The target was homoarginine-6-hydroxylase 2-ODD-C23.2 from Arabidopsis thaliana.

Target sequence: MVIYHRKVVFTYVRAKRFYHFLNIEMVTDFKSLLPVIDISPLLAKCDDFDMAEDAGVVEVVGKLDRACRDVGFFYVIGHGISDDLINKVKEMTHQFFELPYEEKLKIKITPTAGYRGYQRIGVNFTSGKQDMHEAIDCYREFKQGKHGDIGKVLEGPNQWPGNPQEYKDLMEKYIKLCTDLSRNILRGISLALGGSPYEFEGKMLRDPFWVMRIIGYPGVNQENVIGCGAHTDYGLLTLINQDDDKTALQVKNVDGDWIPAIPIPGSFICNIGDMLTILSNGVYQSTLHKVINNSPKYRVCVAFFYETNFEAEVEPLDIFKEKHPRKETSQVAKRVVYGQHLINKVLTTFANLVENS

Starting minibinder: DERVKLLIELAEWLLKEAEELIKNGDLEEAIKAAEWLLLEVKYLIFLARMLMEQGDLEAARRLLQLATELINLAQEIVDLALKLNPDSEEAKRLLEEVKKLIDRLEQLLEEIKN

This is the structural model for those sequences.
Amino acid sequence: MVIYHRKVVFTYVRAKRFYHFLNIEMVTDFKSLLPVIDISPLLAKCDDFDMAEDAGVVEVVGKLDRACRDVGFFYVIGHGISDDLINKVKEMTHQFFELPYEEKLKIKITPTAGYRGYQRIGVNFTSGKQDMHEAIDCYREFKQGKHGDIGKVLEGPNQWPGNPQEYKDLMEKYIKLCTDLSRNILRGISLALGGSPYEFEGKMLRDPFWVMRIIGYPGVNQENVIGCGAHTDYGLLTLINQDDDKTALQVKNVDGDWIPAIPIPGSFICNIGDMLTILSNGVYQSTLHKVINNSPKYRVCVAFFYETNFEAEVEPLDIFKEKHPRKETSQVAKRVVYGQHLINKVLTTFANLVENS
Amino acid sequence: DERVKLLIELAEWLLKEAEELIKNGDLEEAIKAAEWLLLEVKYLIFLARMLMEQGDLEAARRLLQLATELINLAQEIVDLALKLNPDSEEAKRLLEEVKKLIDRLEQLLEEIKN
């Protein structure tokens, strides 16, 4: 992994310098690469009260700021999560999706299951177009009654596959690691916006809800099959763990071009979501992305969504309104109640799923 | 200044929640409350250092005094957690964090005296 990352960075730097020497701008090759960020200096200091002053942290923070201002997508390396765990997550997910349909239906999404569980191929739509994928929907578990009447809809345990037998334990370990990683990346992003490290760990943000979509994309014999239509993510931060040998994820850059997110083994792809756009007072913009499948091979993607607290009323944070004032002096900040928004999406998705079954 | 008021209200709410969680025997949630108290302490230290750099030593002292109160509460929760489950790795980790934060607070309070 480190060697592969160095090869990509080295090649990019060499080619850019060659074209600069010739006074020629290379638009397609180098503008189509997502940033690769080694966050190990950030992780080494993220629990220290003086992390903001560490030179390694400052360098990572600068890279995060540039990535979030430009494309809103980047690869994360040096994250400390073992290759074995990352690969086992994908391997066990492949094993589950290879099971007969009747076995997968044993954990089917239902209202009594808290809208958690398996969805078959072809029941999801994005912008009116069918998404050619199957999935398992998982949400943070919480005690009965914790989130009032609104939260009752989503109460209950996740429905984990019983085959492979270790799947639940593996995924719960993975979720804890992704939660910790996301929090630490958000400390870097908070510094990048000019705040304290902890601006995304305030009262309405420090007990984050999470969503996980475990997605399988069937192999196709034709080009340009929509695996997942263009969308933005609605939380704070997304960590994507995908199969390494096929490129299907495309990201819309600031110039309006769709660029491929080529998998880098052992990395996460990380992107910002709609709630982070609101909280940052619009400094960082969530990014349109889609999945276009051109491969005859089955492809797995495990997406972890780090969100706000369930009850959060999301509006721009005061510190970021002060540091990054909008040119328009609108006093009306877009306010979103996260839990209500989530429940509305869950119910709409399920209604559509029933209709298309 | 408004942020300081919100931090004080949050700290008081965390104190009440931790006391209720311990009373009800919900040790895992009490440990989480201690973790959040320590996060608040880190934020108070950050703000206090900012105020010290700006020369507002009285405001910094008030924030460090509040941080000291929160650390003492977090330590009580962690000590109780270790008494009830000596093998808790999470409580052991929090105890080490408490010790580090106490040392840092003493340093900053000494700097204010000079």
């Amino acid at each position: 992994m480190v060697i592969y990352h160095r090869k990509v960075v080295f090649t990019y730097v060499r080619a850019k310098r060659f074209y600069h020497f010739l006074n020629i701008e290379m638009v397609t090759d180098f503008k189509s690469l997502l940033p690769v960020i080694d966050i190990s200096p950030l992780l080494a200091k993220c629990d220290d009260f003086d992390m903001a002053e560490d030179a390694g942290v400052v360098e990572v923070v600068g890279k995060l700021d540039r990535a979030c201002r430009d494309v809103g997508f980047f690869y994360v390396i040096g994250h400390g999560i073992s290759d074995d765990l990352i690969n086992k997550v994908k391997e066990m997910t492949h094993q589950f999706f290879e099971l007969p349909y009747e076995e997968k239906l044993k954990i089917k999404i239902t209202p009594t299951a808290g809208y958690r569980g398996y969805q078959r191929i072809g029941v999801n739509f994005t912008s009116g177009k069918q998404d050619m994928h199957e999935a398992i929907d998982c949400y943070r578990e919480f005690k009965q009654g914790k989130h009032g009447d609104i939260g009752k809809v989503l109460e209950g345990p996740n429905q984990w596959p019983g085959n492979p037998q270790e799947y639940k334990d593996l995924m719960e370990k993975y979720i804890k690691l992704c939660t910790d990683l996301s929090r630490n990346i958000l400390r870097g992003i908070s510094l990048a916006l000019g705040g304290s490290p902890y601006e995304f760990e305030g009262k309405m943000l420090r007990d984050p809800f999470w969503v996980m979509r475990i997605i399988g994309y069937p192999g196709v014999n034709q080009e340009n099959v929509i695996g997942c239509g263009a969308h933005t993510d609605y939380g704070l931060l997304t960590l994507i763990n995908q199969d390494d040998d096929k490129t299907a994820l495309q990201v819309k850059n600031v110039d309006g071009d769709w660029i491929p997110a080529i998998p880098i083994p052992g990395s996460f792809i990380c992107n910002i979501g709609d709630m982070l756009t609101i909280l940052s007072n619009g400094v960082y913009q969530s990014t349109l992305h889609k999945v276009i499948n051109n491969s005859p091979k089955y492809r797995v993607c495990v997406a972890f969504f780090y969100e706000t607290n369930f009850e959060a009323e999301v509006e721009p944070l005061d510190i970021f309104k002060e540091k990054h004032p909008r040119k328009e002096t609108s006093q009306v900040a877009k306010r979103v109640v996260y839990g209500q928004h989530l429940i509305n999406k869950v119910l709409t998705t399920f209604a559509n799923l029933v209709e298309n079954s | 200044d408004e942020r300081v008021k919100l931090l004080i209200e949050l700290a008081e709410w965390l104190l009440k929640e931790a006391e209720e969680l311990i009373k009800n025997g919900d040790l895992e949630e009490a440990i989480k409350a201690a973790e959040w108290l320590l996060l608040e302490v880190k934020y108070l230290i950050f703000l206090a250092r900012m105020l010290m750099e700006q020369g507002d030593l009285e405001a910094a002292r008030r924030l460090l005094q509040l941080a000291t109160e929160l650390i003492n509460l977090a330590q009580e929760i962690v000590d109780l957690a270790l008494k009830l489950n000596p093998d808790s790795e999470e409580a052991k980790r929090l105890l080490e964090e408490v010790k580090k934060l106490i040392d840092r607070l003493e340093q900053l309070l000494e700097e204010i005296k000079n």

All structures and binding outcomes here were predicted computationally rather than measured.

## Candidate 1

With W36E+R104M, the binder ended up with worse predicted binding than the starting design, which remained the baseline. The edits removed an aromatic ring from binder helix 2 and a positive charge from helix 4. Neither design could be placed reliably on the target, so contacts could not explain the difference.

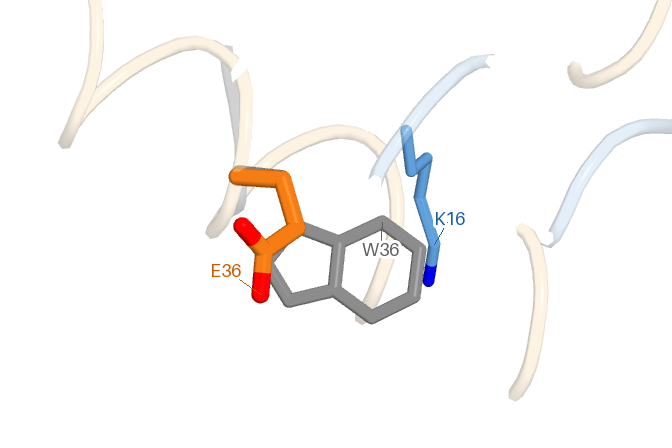
W36E near target Lys16, with the old binder laid onto the new pose, the old side chain in gray, the new one in orange and the target in blue. Here and below, any dashes link polar atoms that lie close in one sampled model; the description keeps to bonds found in a majority of the models.

## Candidate 2

L6R+L10M+W13Y, compared with the baseline, was predicted to enhance affinity, and all three helix 1 edits were kept. The binder now had a well-defined position. Its Arg6 formed a salt bridge with target Asp318, which leucine could not have done, and its Met10 lay against target Lys203, while Tyr13 found no lasting partner. The charge pair may have anchored the helix, although no edit was tested alone.

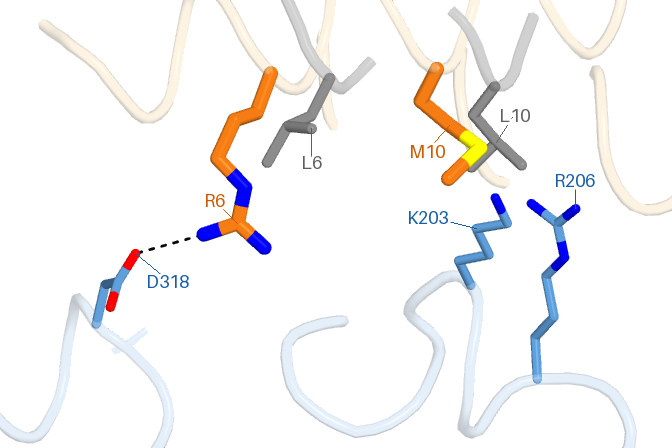
L10M and L6R with target Lys203, Arg206 and Asp318.

## Candidate 3

The R6L+W36E+F46I variant was predicted to bind far worse and was discarded. In the baseline, binder Arg6 paired with target Asp318, Trp36 rested on target Arg206 and Asp207, and Phe46 covered target Ser196 and Pro197. Without that charge and the two helix 2 rings, the binder had no dependable placement. Any of the three losses could have been responsible.

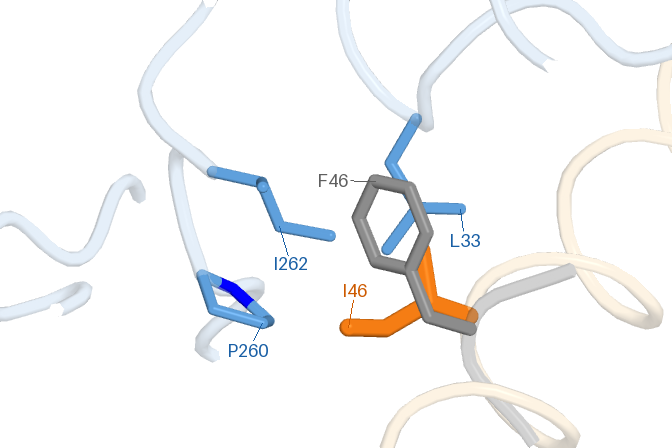
F46I near target Leu33, Pro260 and Ile262, with the old binder laid onto the new pose.

## Candidate 4

As for M10L+Y13D+E17W, modelled binding ended up slightly better, making this the baseline. Binder Leu10 leaned on target Lys203 as methionine had, and Asp13 just grazed the same lysine. Position 17 held no consistent contact before or after. An acid near the lysine might account for the small gain, but the evidence was thin.

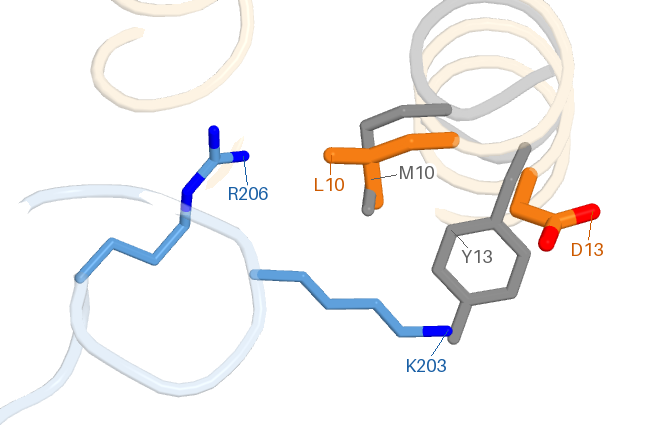
M10L and Y13D with target Lys203 and Arg206.

## Candidate 5

R6N+F46N+R104F was predicted to reduce affinity sharply relative to the baseline, which stayed in place. The binder again lacked a reliable position. Besides giving up Arg6 and Phe46, it lost Arg104, which had lain against target Phe49 and paired with target Asp50. Asparagine offers neither a charge nor a broad nonpolar face, and phenylalanine cannot form a salt bridge, so each edit plausibly cost something.

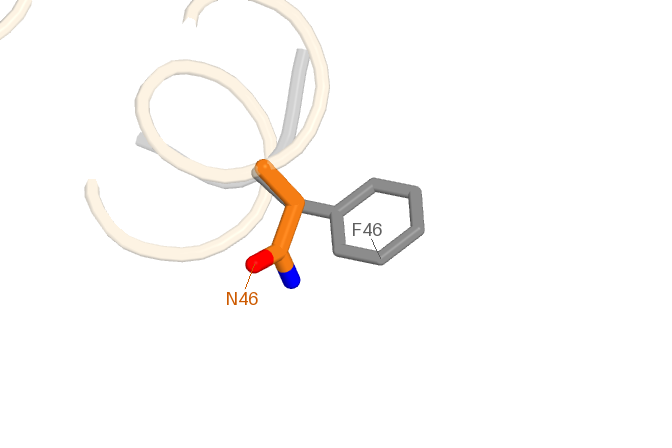
F46N, with the old binder laid onto the new pose and no target residue close enough to draw.

## Candidate 6

The R3A+L10A+D13E+W17E+L47Y variant bound far better in the prediction and became the baseline. Binder Leu47, on helix 2, had no regular partner, whereas Tyr47 lay against target Ser196 and hydrogen-bonded to its backbone and to target Glu199. A ring tipped with a hydroxyl seemed well suited to this polar loop.

On helix 1, Glu13, one methylene longer than aspartate, formed a salt bridge with target Lys203. Binder Glu17 paired with target Arg206, which lost its bridge to binder Glu40. The alanines at 3 and 10 gave up contacts with target Ile319 and Lys203, respectively, and binder Phe46 picked up target Gly195. The new polar contacts were a likely source of the gain, but the five edits could not be credited separately.

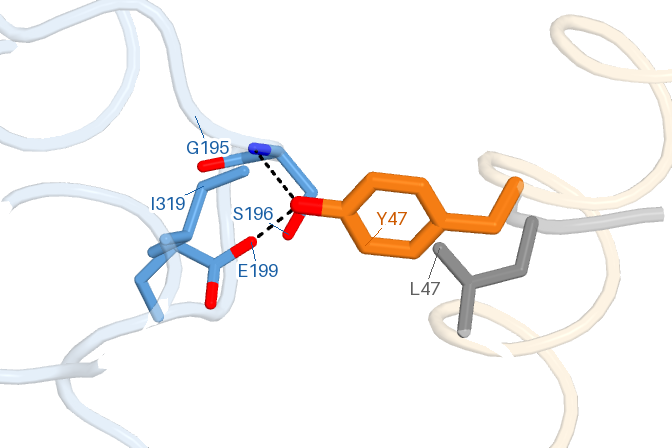
L47Y with target Gly195, Ser196, Glu199 and Ile319.

## Candidate 7

With A3R+A10F+Y47L, predicted binding ended up far worse, and the edits were dropped. Binder Arg3 regained target Ile319, and Phe10 lay across target Lys203 and Arg206. However, Leu47 kept none of the tyrosine's contacts, and binder Phe46 left target Gly195. The added helix 1 contacts apparently failed to offset those losses, or were themselves unfavorable.

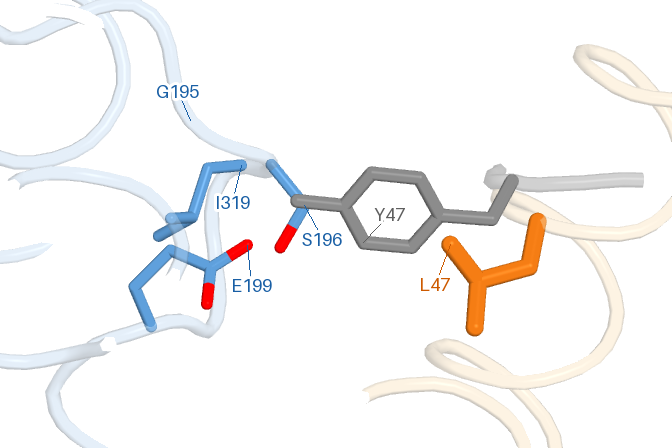
Y47L with target Gly195, Ser196, Glu199 and Ile319.

## Candidate 8

A3R+A10W+Y47L, compared with the baseline, was predicted to reduce affinity greatly and was not kept. Binder Trp10 met target Lys203 and Arg3 met target Ile319, while the hydrogen bonds from position 47 disappeared again. This time the contact with target Gly195 was not lost, suggesting that it was not the main issue.

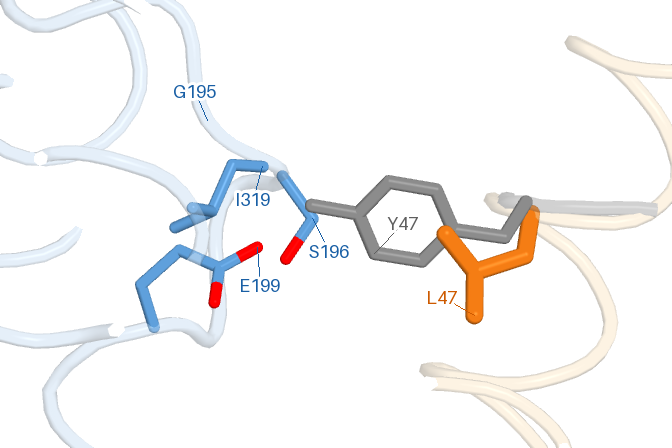
Y47L beside target Gly195, Ser196, Glu199 and Ile319.

## Candidate 9

The A3R+A10L+Y47L variant was expected to bind far worse, leaving the baseline unchanged. Binder Leu10 touched target Lys203, Arg3 only brushed target Ile319 and Glu322, and Leu47 was disengaged. Since binder Glu13 and Glu17 were still present, those acids were evidently not enough to sustain the gain of candidate 6. Some combination of Tyr47 and the two alanines mattered.

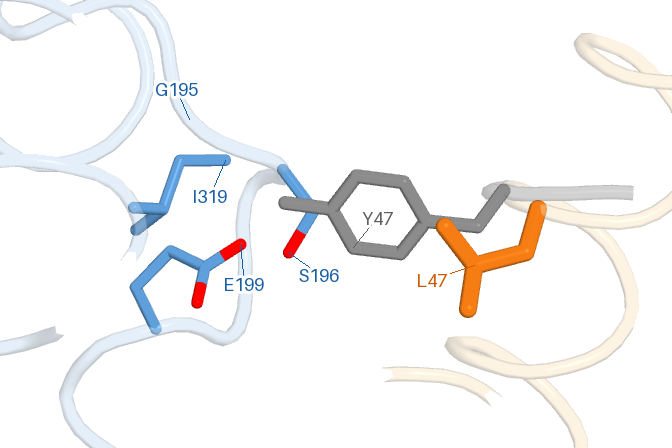
Y47L and the target residues Gly195, Ser196, Glu199 and Ile319.

## Candidate 10

As for A30L+L101A, the binder ended up with better computed binding, and both edits were carried forward. Position 30 on helix 2 stayed out of steady contact, while position 101 on helix 4 touched target Phe49 as either residue. Binder Lys42 and Ile45 now also reached that ring, and binder Asp26 paired with target Lys143. The smaller Ala101 may have let the ring settle closer to helix 2, though an indirect effect of Leu30 remained possible.

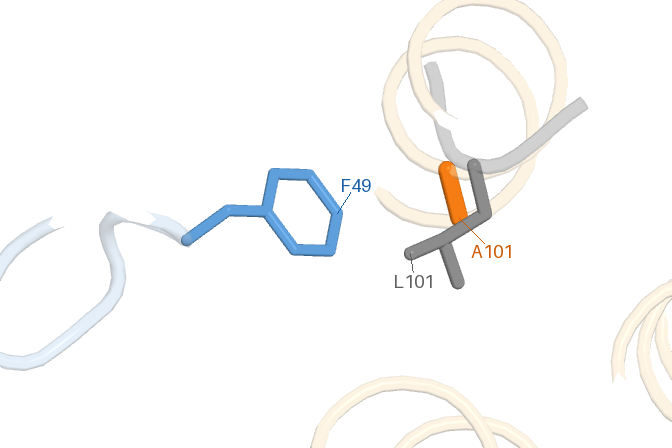
L101A with target Phe49.

## Candidate 11

A3R+Y47E+A101L was predicted to lower affinity slightly against the baseline and was set aside. Binder Glu47 put a negative charge beside target Glu199, where tyrosine had made a hydrogen bond. Leu101 still touched target Phe49, but binder Lys42 no longer did. New contacts may have softened the cost: binder Arg3 met target Ile319, Glu29 paired with target Lys143, and Arg49 hydrogen-bonded to the backbone of target Phe49.

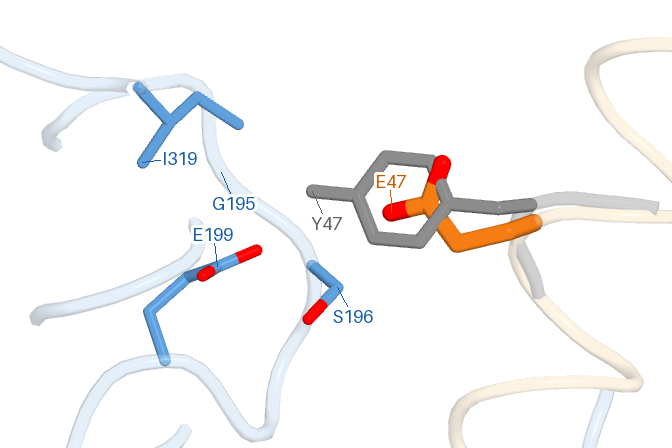
Y47E with target Gly195, Ser196, Glu199 and Ile319.

## Candidate 12

The L39K+A101W variant bound far worse in the model and was rejected. Binder Leu39 had nestled against target Tyr198 and Glu201, and Ala101 against target Phe49, but now no placement was trustworthy. Burying a lysine charge or crowding the phenylalanine with tryptophan could each have disrupted the fit.

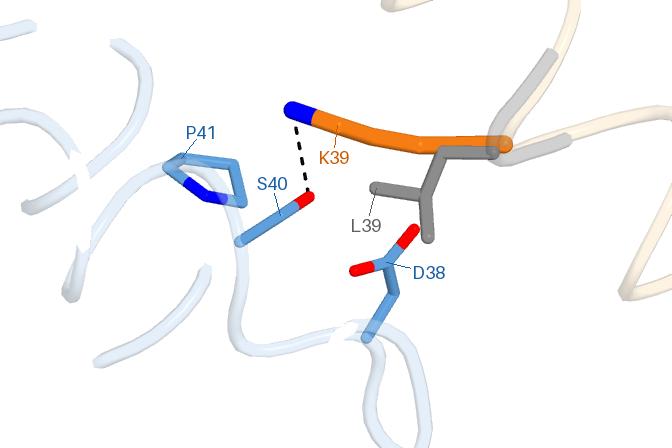
L39K near target Asp38, Ser40 and Pro41, with the old binder laid onto the new pose.

## Candidate 13

With A3R+E35D+E40D, predicted binding ended up about as good as before, so the baseline stood. Binder Arg3 touched target Ile319 and paired with target Glu322, while position 35 remained uninvolved. Target Arg206 gained a salt bridge to binder Asp40 and a contact with Leu39, but lost its bridge to Glu17. Binder Asp26 also let go of target Lys143. The gains and losses seemed to cancel.

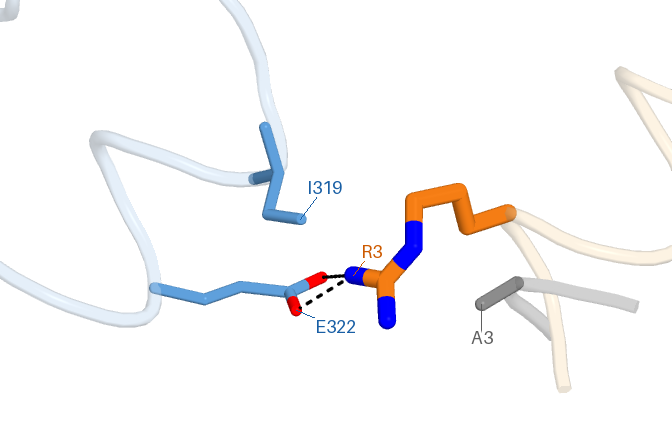
A3R with target Ile319 and Glu322.

## Candidate 14

L39I, compared with the baseline, was predicted to enhance affinity and was adopted. Here the gain belonged to a single helix 2 edit, yet isoleucine contacted target Tyr198 and Glu201 just as leucine had. Elsewhere, binder Glu29 paired with target Lys143, while binder Lys32 approached the like-charged target Lys146. Branching nearer the backbone may have adjusted how the helix sat, but the contacts did not settle the reason.

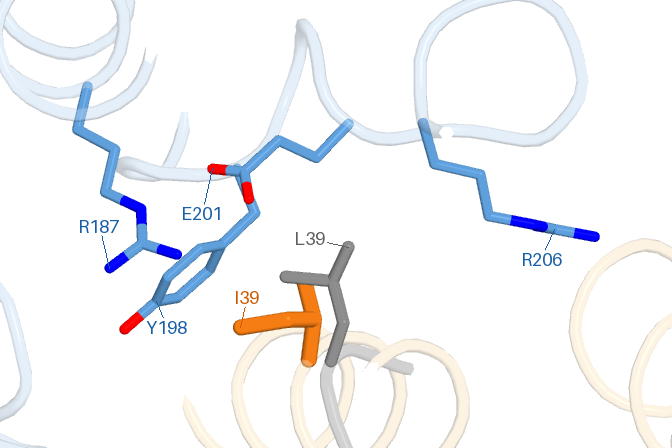
L39I with target Arg187, Tyr198, Glu201 and Arg206.

## Candidate 15

The A3R+I39L+Y47E variant was predicted to bind slightly worse and was not retained. Binder Leu39 kept the same neighbors, but Glu47 traded the tyrosine's hydrogen bonds for likely repulsion from target Glu199. Binder Glu29 and Lys32 lost their bridges to target Lys143 and Asp207, respectively. Binder Arg3 paired with target Glu199, perhaps compensating in part.

Tyr47 had now been replaced twice at modest cost. The steep drops in candidates 7 to 9 therefore probably also reflected bulk at binder position 10, or a particular mismatch of leucine at 47.

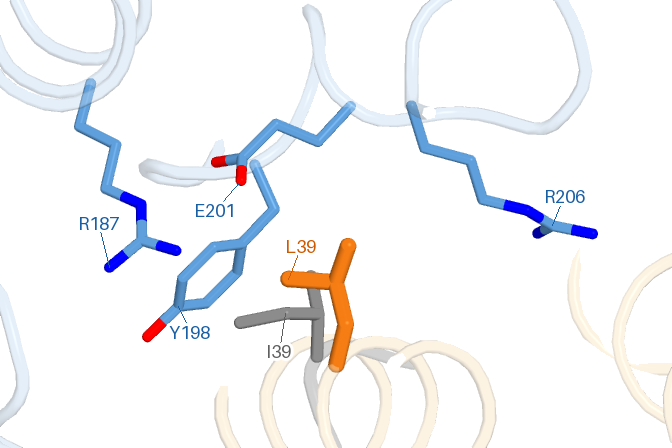
I39L with target Arg187, Tyr198, Glu201 and Arg206.

## Candidate 16

As for A3R+E35D+E40D, now on the Ile39 baseline, modelled binding ended up worse, and the edits were dropped. Binder Arg3 and Asp40 made the same contacts as in candidate 13, and Asp35 skimmed target Arg183. This time binder Arg6 lost its bridge to target Glu322 and its close fit against target Asp318, and binder Lys42 neared the positive target Arg187. Competition between Arg3 and Arg6 might explain why previously neutral edits now carried a cost.

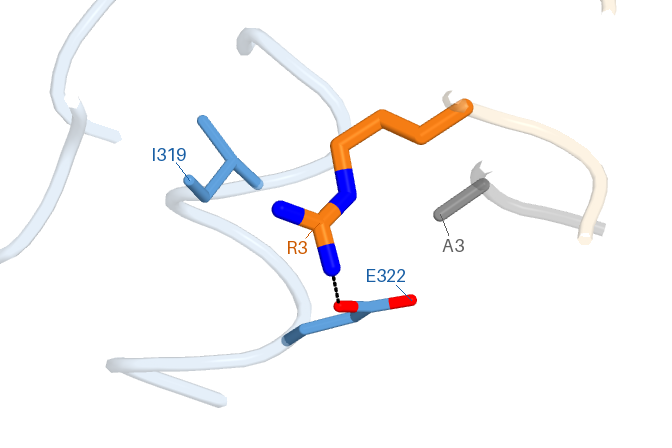
A3R beside target Ile319 and Glu322.

## Candidate 17

The E12R variant was expected to bind about equally well, and the baseline was retained. Neither side chain at this helix 1 position engaged the target consistently, which probably explained why reversing the charge was tolerated. Target Arg206 switched partners from binder Glu17 to Glu40, and binder Lys32 was no longer close to target Lys146.

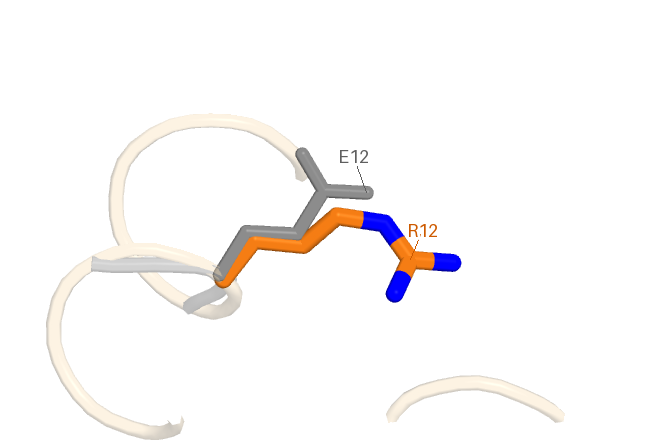
E12R, with no target residue close enough to draw.

## What the predictions favored

The best design was candidate 14, predicted to bind far better than the start and with a confidently modelled interface. It carried R3A+L6R+L10A+W13E+A30L+L39I+L47Y+L101A.

Final sequence: DEAVKRLIEAAEELLKEAEELIKNGDLEELIKAAEWLLIEVKYLIFYARMLMEQGDLEAARRLLQLATELINLAQEIVDLALKLNPDSEEAKRLLEEVKKAIDRLEQLLEEIKN

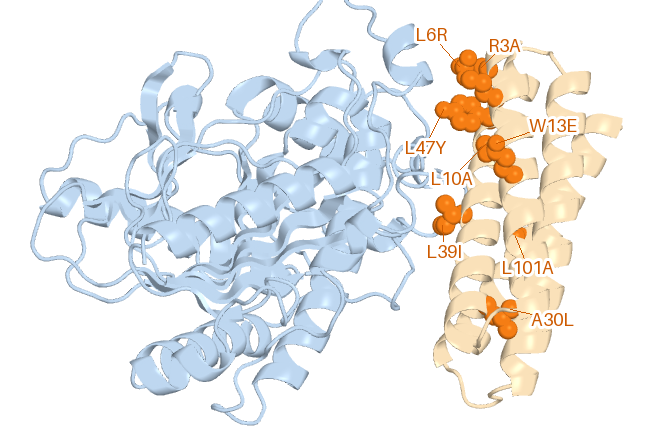
The final complex, with the target in pale blue, the binder in pale orange and side chains that differ from the start as orange spheres.

The predictions favored an aromatic and aliphatic face on binder helix 2, laid along the target loop residues between Gly195 and Asp207. Binder Trp36 covered target Arg206 and Asp207, Phe46 covered target Ser196 and Pro197, and Tyr43 and Tyr47 both hydrogen-bonded to target Glu199. At binder position 39, against target Tyr198 and Glu201, isoleucine was preferred to leucine, the only improvement isolated by a single edit. Target Phe49 was accommodated by a small Ala101 together with binder Lys42, Ile45 and Arg104.

Around this core, the favored design matched the target's charges. Binder Arg6 faced target Asp318 and Glu322, and binder Arg49 and Arg104 faced target Asp50. Binder glutamates at 13 and 17 met target Lys203 and Arg206, and acids at 26 and 29 met target Lys143.

The predictions argued against removing binder Arg6 and Phe46 together, pairing a larger residue at 10 with leucine at 47, and combining lysine at 39 with tryptophan at 101. More mildly, they disfavored an acid at 47 beside target Glu199. These cautions all came from grouped edits, and added contacts were no guarantee: restoring binder Arg3 repeatedly brought it to the target, yet never in a candidate with better predicted binding.